# Designing a minibinder against a Variovorax carbamoyltransferase domain protein

The target is the aspartate/ornithine carbamoyltransferase carbamoyl-P binding domain-containing protein from Variovorax.

Target sequence: MQRPHRTASLERHRTRRDGFHADALIAVKGRAARGPTLGDPMPVMPVPSTLSPFSVGRASPDTGEAAVAAQRWLAAAERLRAAFRIGAAGHPLVGKNLAVLQPSGATEASPLQCAATDLGARVAQVRLGEPPPTAADFAHIARMLGRFYDAIDASRLPQDAAAELQKHAGVPVYRGLGDGDHPVRALAAHMARQAGSDGDDLRFVLQALLVRTMT

Starting binder sequence: MSDLEDAFDDFVDYALNDPDKTDRARQFFREFIENSDLEAVIEFLEALARLRRRSDDDGDGPEDFPRFLLRYGSDPADFLRFAEEFYRRRGRRR

Folding the sequences together gives this model.
């Protein structure tokens, strides 16, 4: 097959394949030593809540903050993958408790549960019950869970319930990780295209999020 | 707003103010939550609010809070000890 030198250059710098500026991320990484690129960060926009753990400050009119946060998340995931490959992965979440909220009938371990367990966290399944709690109930539940857990996985809950949890818990609440447009998928896809990927890169993106928010 | 927040805050502040027992109390509450479901957690909070309201009047016929907890498979010995001590002390402050 023809080596697409022109396409490889374009793919590396000009192609957008997800909701992130993957070309800007690659260009910033690949051009840190070489100067400006066409993939420079877009104008600053408010940081989506999913990226805020990796931002360096509060939202501002400055451009590029969301892209910088995504690049930091990616870099953290890449470091975890590198450590895992050489057998140097640690257990930075030992002593931490993650609550995974489970709707009725859920039986599979979530990827976040597996990612956290691999880093030494204790992961607990918390069932909603029947009927499930109302949105008003979730405000009270959030306060209780926040006193006893270091983080809450609400990815399987409706967004209004997850928002109530996040508003009141006082600990990290993970939301929407299963959504097709969630940043975690774009970062994992980016890592999967790198040389040496073995196809388990979502794990490292999730682990980077867990370490950043729980430590 | 119901009294649920006030009852929960009072109970947790009591349970977690003993540094010799803080880790055990947190482990017990996690076990309670994990051996039940969130609907049962809401019922527990409502029961705490009822107990808090009754703490200054020890009339007849109050709800049997320890039996409520046994229904949900918690470790009732430690949980009941915390709950009984908390509400007995509030009842005697009147």
């Amino acid at each position: 097959m023809q080596r697409p030198h022109r396409t490889a250059s374009l793919e590396r710098h000009r192609t957008r394949r997800d909701g992130f500026h993957a070309d800007a991320l690659i260009a910033v990484k690949g051009r840190a030593a070489r100067g400006p690129t066409l993939g420079d960060p877009m104008p600053v926009m408010p940081v989506p809540s999913t990226l805020s753990p990796f931002s360096v400050g509060r939202a501002s009119p400055d451009t590029g903050e969301a892209a910088v946060a995504a690049q930091r998340w990616l870099a953290a995931a890449e470091r975890l993958r590198a450590a895992f490959r050489i057998g140097a992965a640690g257990h930075p979440l030992v002593g931490k408790n993650l609550a995974v909220l489970q709707p009725s009938g859920a039986t599979e371990a979530s990827p976040l549960q597996c990612a956290a367990t691999d880093l030494g966290a204790r992961v607990a399944q918390v069932r909603l019950g029947e009927p499930p709690p109302t949105a008003a109930d979730f405000a009270h539940i959030a306060r209780m869970l926040g006193r006893f857990y270091d983080a809450i996985d609400a990815s399987r809950l409706p967004q209004d319930a997850a928002a109530e949890l996040q508003k009141h818990a006082g600990v990290p609440v993970y939301r929407g990780l299963g959504d097709g447009d969630h940043p975690v998928r774009a970062l994992a896809a980016h890592m999967a295209r790198q040389a040496g990927s073995d196809g388990d890169d979502l794990r490292f993106v999730l682990q980077a999020l867990l370490v950043r928010t729980m430590t | 707003m119901s009294d649920l927040e006030d009852a929960f805050d009072d109970f947790v502040d009591y349970a977690l103010n003993d540094p010799d027992k803080t880790d055990r109390a947190r482990q017990f509450f996690r076990e309670f939550i994990e051996n039940s479901d969130l609907e049962a957690v809401i019922e527990f909070l409502e029961a705490l609010a009822r107990l808090r309201r009754r703490s200054d009047d020890d009339g007849d016929g109050p709800e049997d809070f320890p039996r409520f907890l046994l229904r949900y498979g918690s470790d009732p010995a430690d949980f009941l000890r915390f709950a009984e001590e908390f509400y007995r002390r509030r009842g005697r402050r009147r």

Every structure and binding effect described here is computed rather than measured.

## 1. What does R30->L/I33->Y/S36->G/L38->Q do?

Predicted binding is far weaker than for the starting design, which serves as the reference until a variant beats it. There, binder I33 and L38 cover a hydrophobic patch around target V126, while binder R30 and S36 hydrogen-bond to target N97 and R127, respectively. The variant cannot be placed reliably. Bulkier or more polar side chains may suit the patch poorly, but no replacement can be blamed individually.

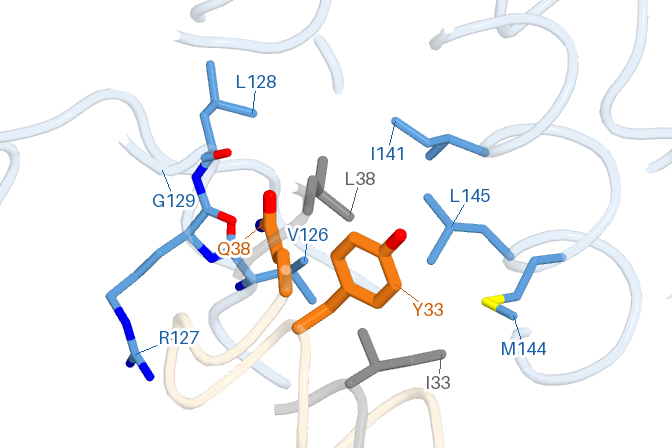
L38->Q and I33->Y on the reference pose, with old side chains gray, new ones orange and target residues, including V126, L128 and M144, blue. The close-ups each come from a single predicted structure, whose polar contacts are dashed; only those that persist from model to model count as bonds in the text.

## 2. How does E5->T/F8->W/I33->V/L45->H fare?

This variant comes out far behind in the prediction. In the reference, all these binder positions touch one target helix: E5 and L45 at H140, F8 and I33 around M144. Reshaping them together probably spoils the fit, though there is no dependable pose to show how.

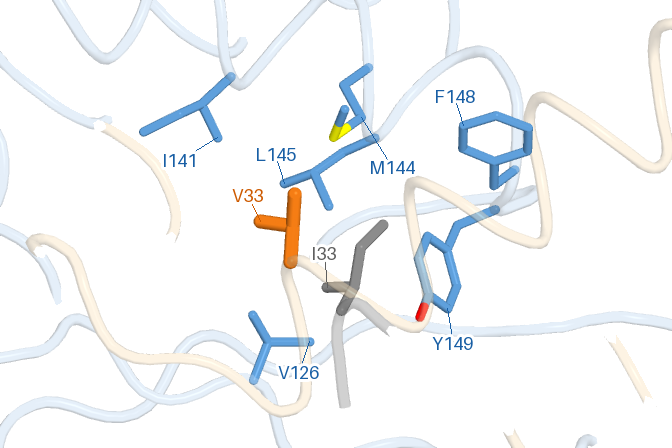
I33->V on the reference pose, with target V126, M144, L145 and F148.

## 3. Does D56->E make a difference?

Predicted binding is about the same, so the reference stays. Binder position 56, in helix 3, has no lasting contact with the target as either acid. The pose shifts and binder V12 reaches target R147, with no evident benefit.

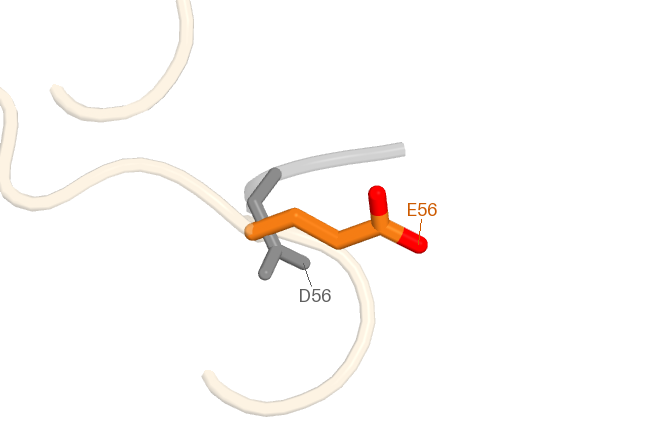
D56->E with the old binder laid onto the new pose and no target residue close enough to draw.

## 4. What happens with L38->P?

The variant is predicted to bind far worse, and its placement is uncertain. Binder L38, at the start of helix 3, nestles among target L101, V126, L128 and I141 and makes backbone hydrogen bonds with target R127 and L128. Proline has neither leucine's reach nor a backbone amide hydrogen, so it probably undermines both kinds of contact.

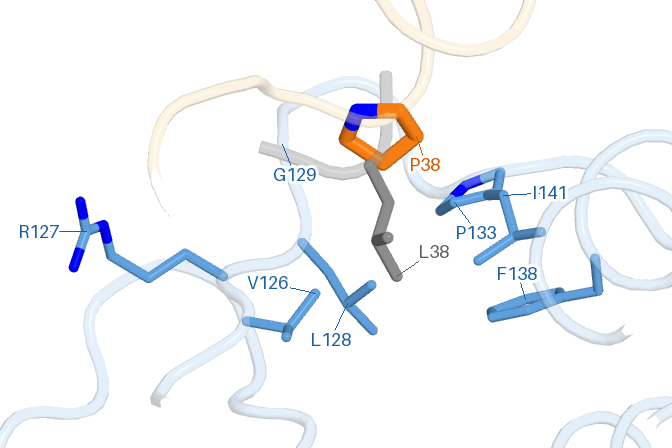
L38->P beside target V126, R127, L128 and I141.

## 5. Where does D9->N/E34->H/D37->Y/E39->L lead?

It leads to much weaker predicted binding, with no trustworthy pose. Every replacement removes an acid. In the reference, binder D9 forms salt bridges with target R143 and R147, and binder E34 with target R122. Losing charges that complement these arginines is a plausible cause, although the individual effects cannot be separated here.

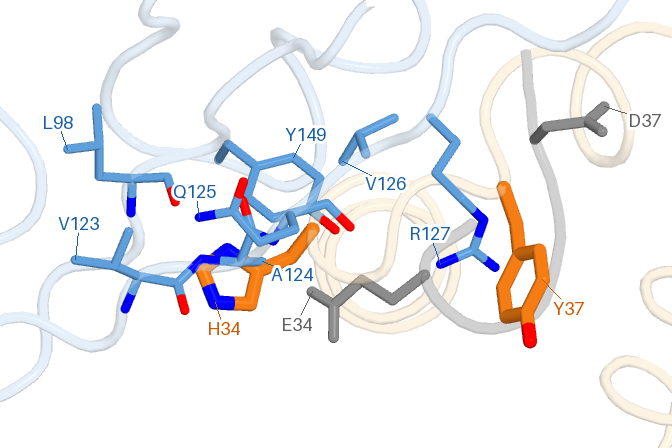
E34->H and D37->Y on the reference pose, with target A124, R127 and Y149.

## 6. What is the effect of E39->N?

The variant comes out about level in the prediction and is not kept. Binder E39 makes a backbone hydrogen bond with target L128 but lies near the like charge of target D137. Neutral N39 bonds to the backbone of target P131 instead, while binder D37 slips off target L128. The gains and losses may cancel.

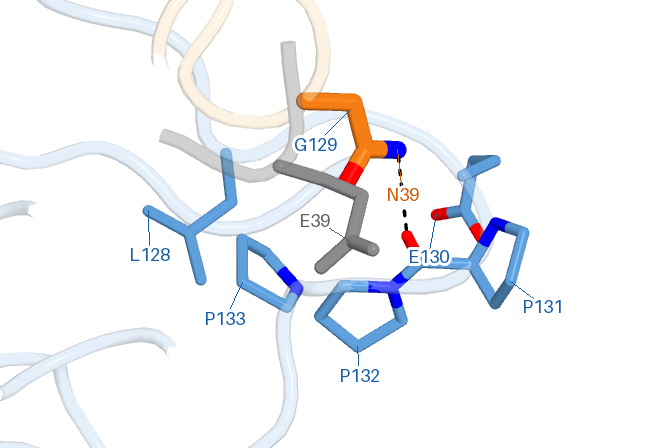
E39->N with the old binder laid onto the new pose, beside target L128 through P133.

## 7. How does A40->D compare?

Predicted binding is essentially unchanged, and the reference stands. Neither residue at binder position 40, in helix 3, steadily touches the target. As the pose shifts, binder I33 meets target Y149, and binder D37 trades its packing against target R127 and L128 for a salt bridge with R127. A new salt bridge need not bring a net gain.

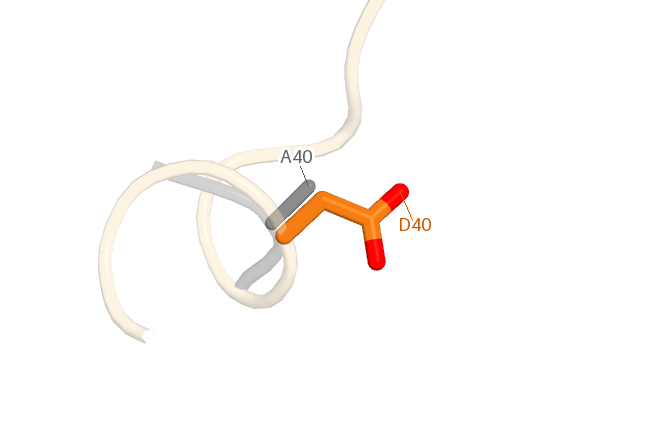
A40->D, with no target residue near enough to draw.

## 8. What comes of D9->Q/F29->I/I33->W/L38->V?

The prediction puts this variant far behind and cannot settle on a pose. In the reference, binder F29 rests on target F148, binder I33 and L38 fill the hydrophobic patch, and binder D9 pairs with target arginines. The nonpolar positions stay nonpolar, which suggests that shape matters too, but the lost charge could also be responsible.

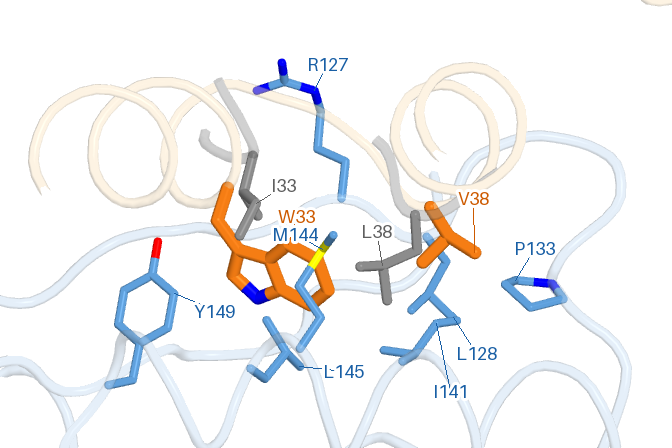
L38->V and I33->W on the reference pose, with target L128, I141, M144 and L145.

## 9. What does E34->L do by itself?

It makes predicted binding far weaker, leaving no reliable pose. Binder E34, in helix 2, forms a salt bridge with target R122, hydrogen-bonds to target Y149 and lies against target A124. Leucine might keep the packing but offers neither polar interaction, so the carboxylate is probably what this site rewards.

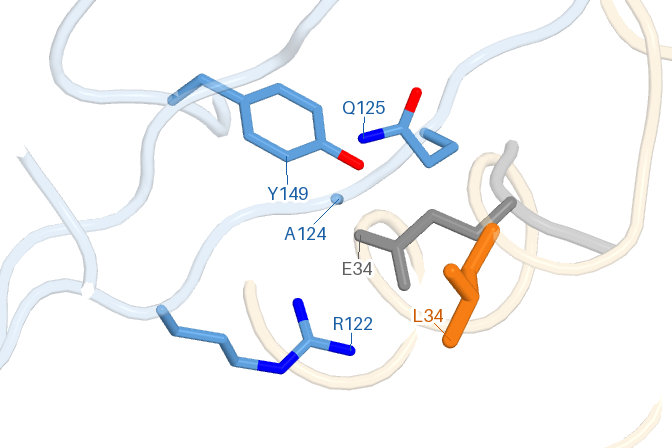
E34->L on the reference pose, with target R122, A124, Q125 and Y149.

## 10. How does the design respond to F8->I?

It is predicted to bind much worse. Binder F8, in helix 1, lies across target R143, M144, R147 and F148, whereas I8 holds no steady contact. The shifted pose also separates binder D13 from target R147 and binder I33 from target L145. Isoleucine seems too short to span the surface that the flat ring covers.

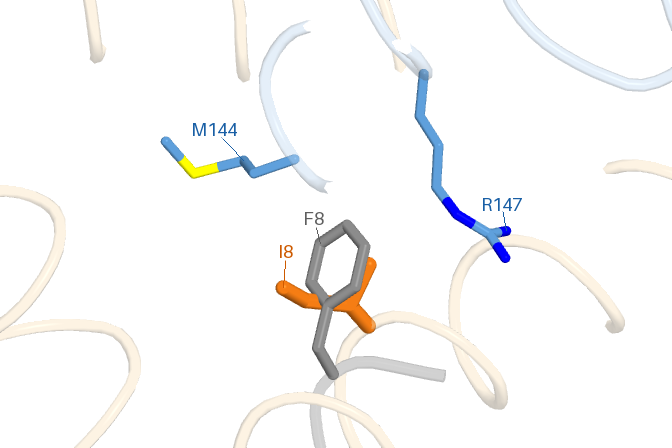
F8->I with the old binder laid onto the new pose, beside target M144 and R147.

## 11. What follows from L38->K?

This variant falls far behind in the prediction and has no convincing placement. Lysine brings a charge to where binder L38 sits among target V126, L128 and I141. Burying that charge is likely to be costly, even though lysine keeps the backbone amide hydrogen that proline lacks.

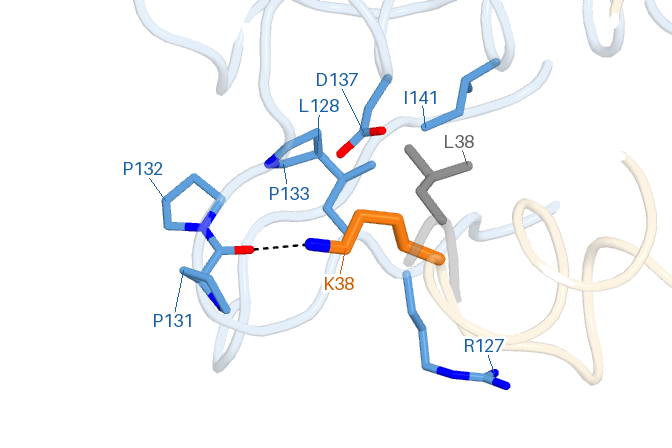
L38->K beside target R127, L128, D137 and I141.

## 12. Does L45->R alter the outcome?

Yes, predicted binding is far weaker. Binder position 45, in helix 3, still touches target H140, but the pose moves. Binder F8 leaves target R147 as binder V12 reaches it, binder E34 loses its hydrogen bond to target Y149, and binder D37 leaves target L128. A long, positive side chain may sit badly against this arginine-bearing target helix and disturb contacts farther away.

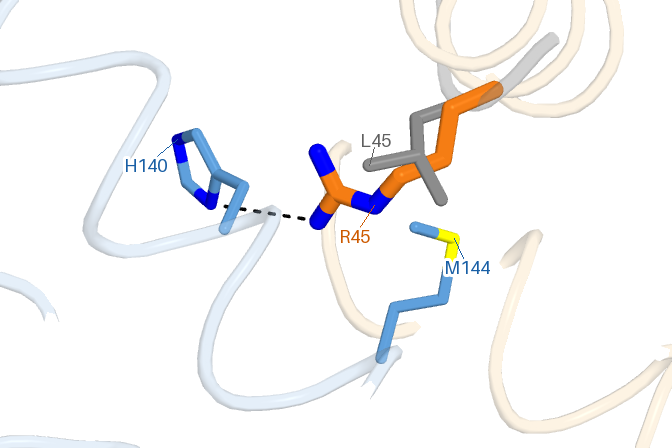
L45->R beside target H140 and M144.

## 13. What happens with E5->D/R26->K/N35->Q/R50->D?

The variant comes out ahead in the prediction and becomes the reference, with all four replacements carried forward. In binder helix 1, E5 only leaned on target H140 and R143, whereas D5 hydrogen-bonds to H140 and forms a salt bridge with R143. Binder K26 keeps the contact with target F148, binder Q35 still just grazes target R127, and binder D50 has no steady partner. The shorter acid may place its charge better, but the pose also shifts and no variant isolates that replacement.

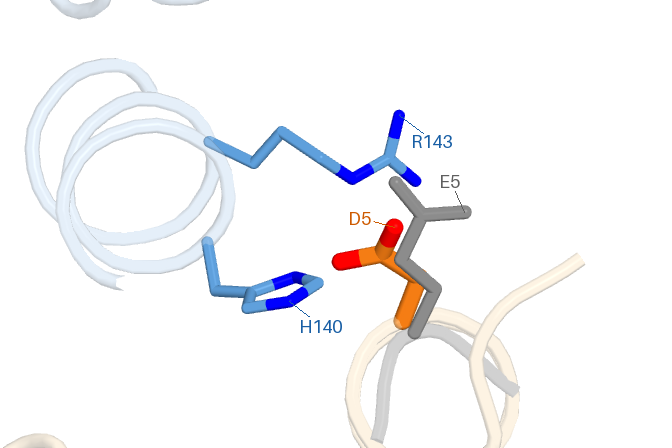
E5->D beside target H140 and R143.

## 14. How does I42->V fare?

It is predicted to bind about as well as the reference and is not adopted. In binder helix 3, valine touches target D137 and I141 just as isoleucine does, despite a shift in pose. The extra methyl group of isoleucine appears dispensable.

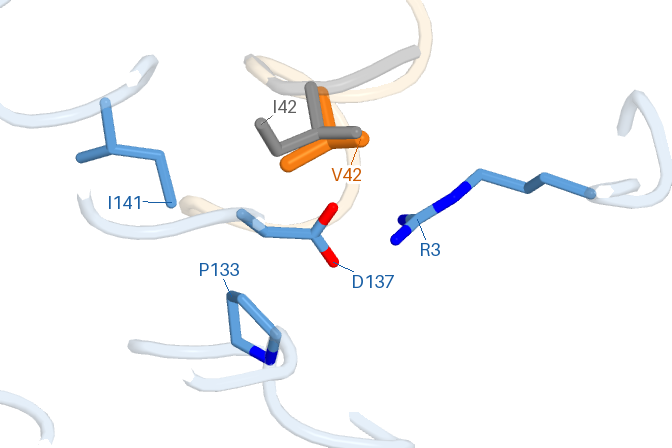
I42->V with the old binder laid onto the new pose, beside target P133, D137 and I141.

## 15. What is the effect of S36->H?

Predicted binding is stronger, and this variant becomes the reference. In the binder loop between helices 2 and 3, S36 has a backbone hydrogen bond with target R127, which H36 merely brushes, so the local contacts do not explain the gain. The shifted pose may: binder D9 gains a salt bridge with target R147, and binder V12 and I33 gain contact with target F148. Meanwhile binder F8 leaves target R147, and binder L38 leaves target L101 and P133.

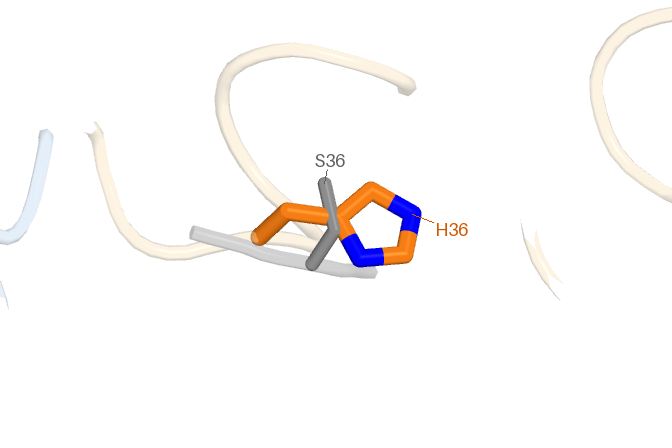
S36->H with the old binder laid onto the new pose and no target residue close enough to draw.

## 16. Does E43->D make a difference?

The variant comes out behind in the prediction. Binder position 43, in helix 3, has no steady target contact before or after, so the effect is presumably indirect. The pose shifts, costing binder D9 and D13 their salt bridges with target R147, and binder V12 its contact with target F148. Contacts gained by binder F8, H36 and L38 apparently do not compensate.

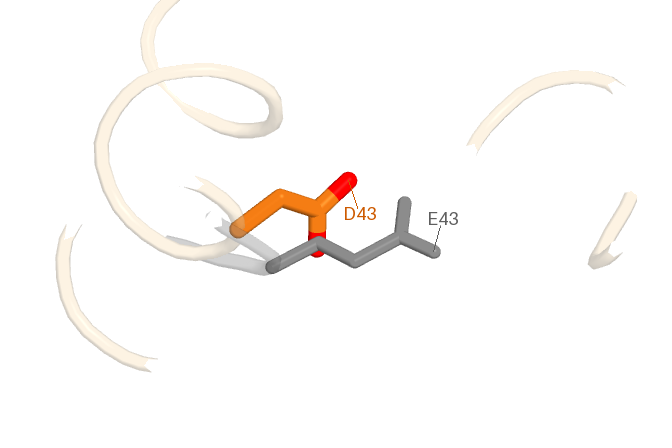
E43->D, with no target residue near enough to draw.

## 17. How does I42->L compare?

It is predicted to bind worse. Binder L42 still touches target D137 but misses target I141, and binder I33 loses target Y149, although binder F8 and H36 gain contacts. Since valine is tolerated here, branching close to the backbone, which isoleucine and valine share, may be what fits against target I141.

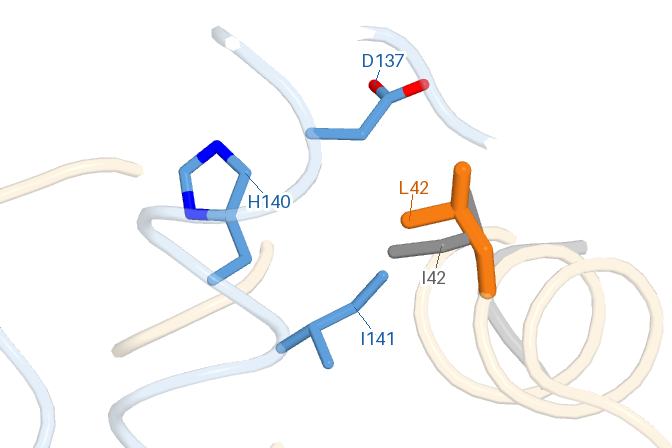
I42->L beside target D137, H140 and I141.

## 18. What comes of D5->G/F8->N/R30->A/I42->V?

Predicted binding is much weaker, and the binder takes a different pose. Binder G5 loses the polar bonds to target H140 and R143. Binder N8 keeps target M144 and bonds to the backbone of target H140, but gives up target F148. Binder A30 only skims target A124 and Y149, where R30 hydrogen-bonded to target N97 and the F148 backbone. Binder V42 keeps its contacts and was neutral alone, so the other replacements are the likelier causes.

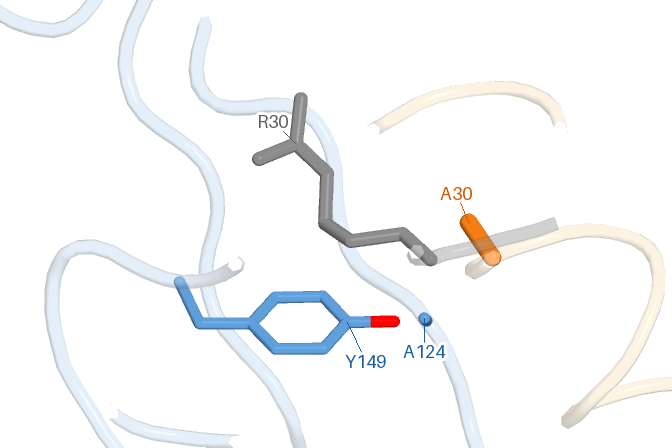
R30->A with the old binder laid onto the new pose, beside target A124 and Y149.

## What does this target want from a binder?

The best design is variant 15, which carries E5->D/R26->K/N35->Q/S36->H/R50->D. It is predicted to bind far better than the start, with a confidently modelled interface.

Final binder sequence: MSDLDDAFDDFVDYALNDPDKTDRAKQFFREFIEQHDLEAVIEFLEALADLRRRSDDDGDGPEDFPRFLLRYGSDPADFLRFAEEFYRRRGRRR

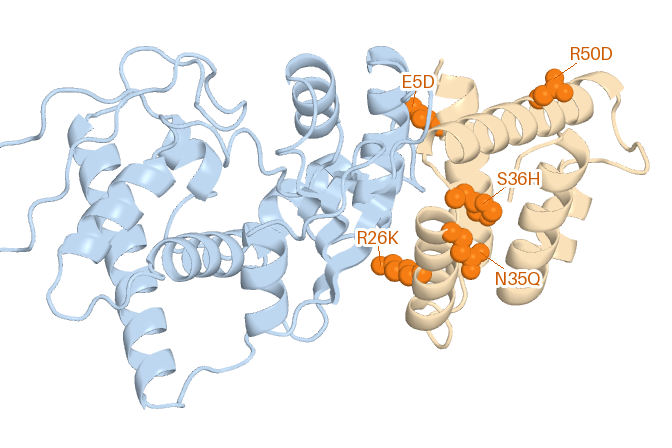
The final complex, with the target pale blue, the binder pale orange and side chains that differ from the start as orange spheres.

The predictions favor a closely fitted hydrophobic center. On the binder, that means leucine at 38 against target V126, L128 and I141, phenylalanine at 8 against target M144 and F148, and isoleucine or valine at 42 against target I141. Binder F29 and I33 extend this surface, though neither was replaced alone.

Around that center, the predictions favor acids facing the target's arginines: binder E34 for R122, and binder D5, D9 and D13 for R143 and R147. Of these, only E34 is supported by a single replacement. Binder R30 adds hydrogen bonds around target N97, and histidine is preferred to serine at binder position 36, perhaps through its effect on the pose.

In the binder, the predictions argue against proline or lysine at 38, isoleucine at 8, leucine at 34 or 42, and arginine at 45. Even a conservative replacement with no steady target contact, such as E43->D, can weaken predicted binding, so each is best judged across the whole interface.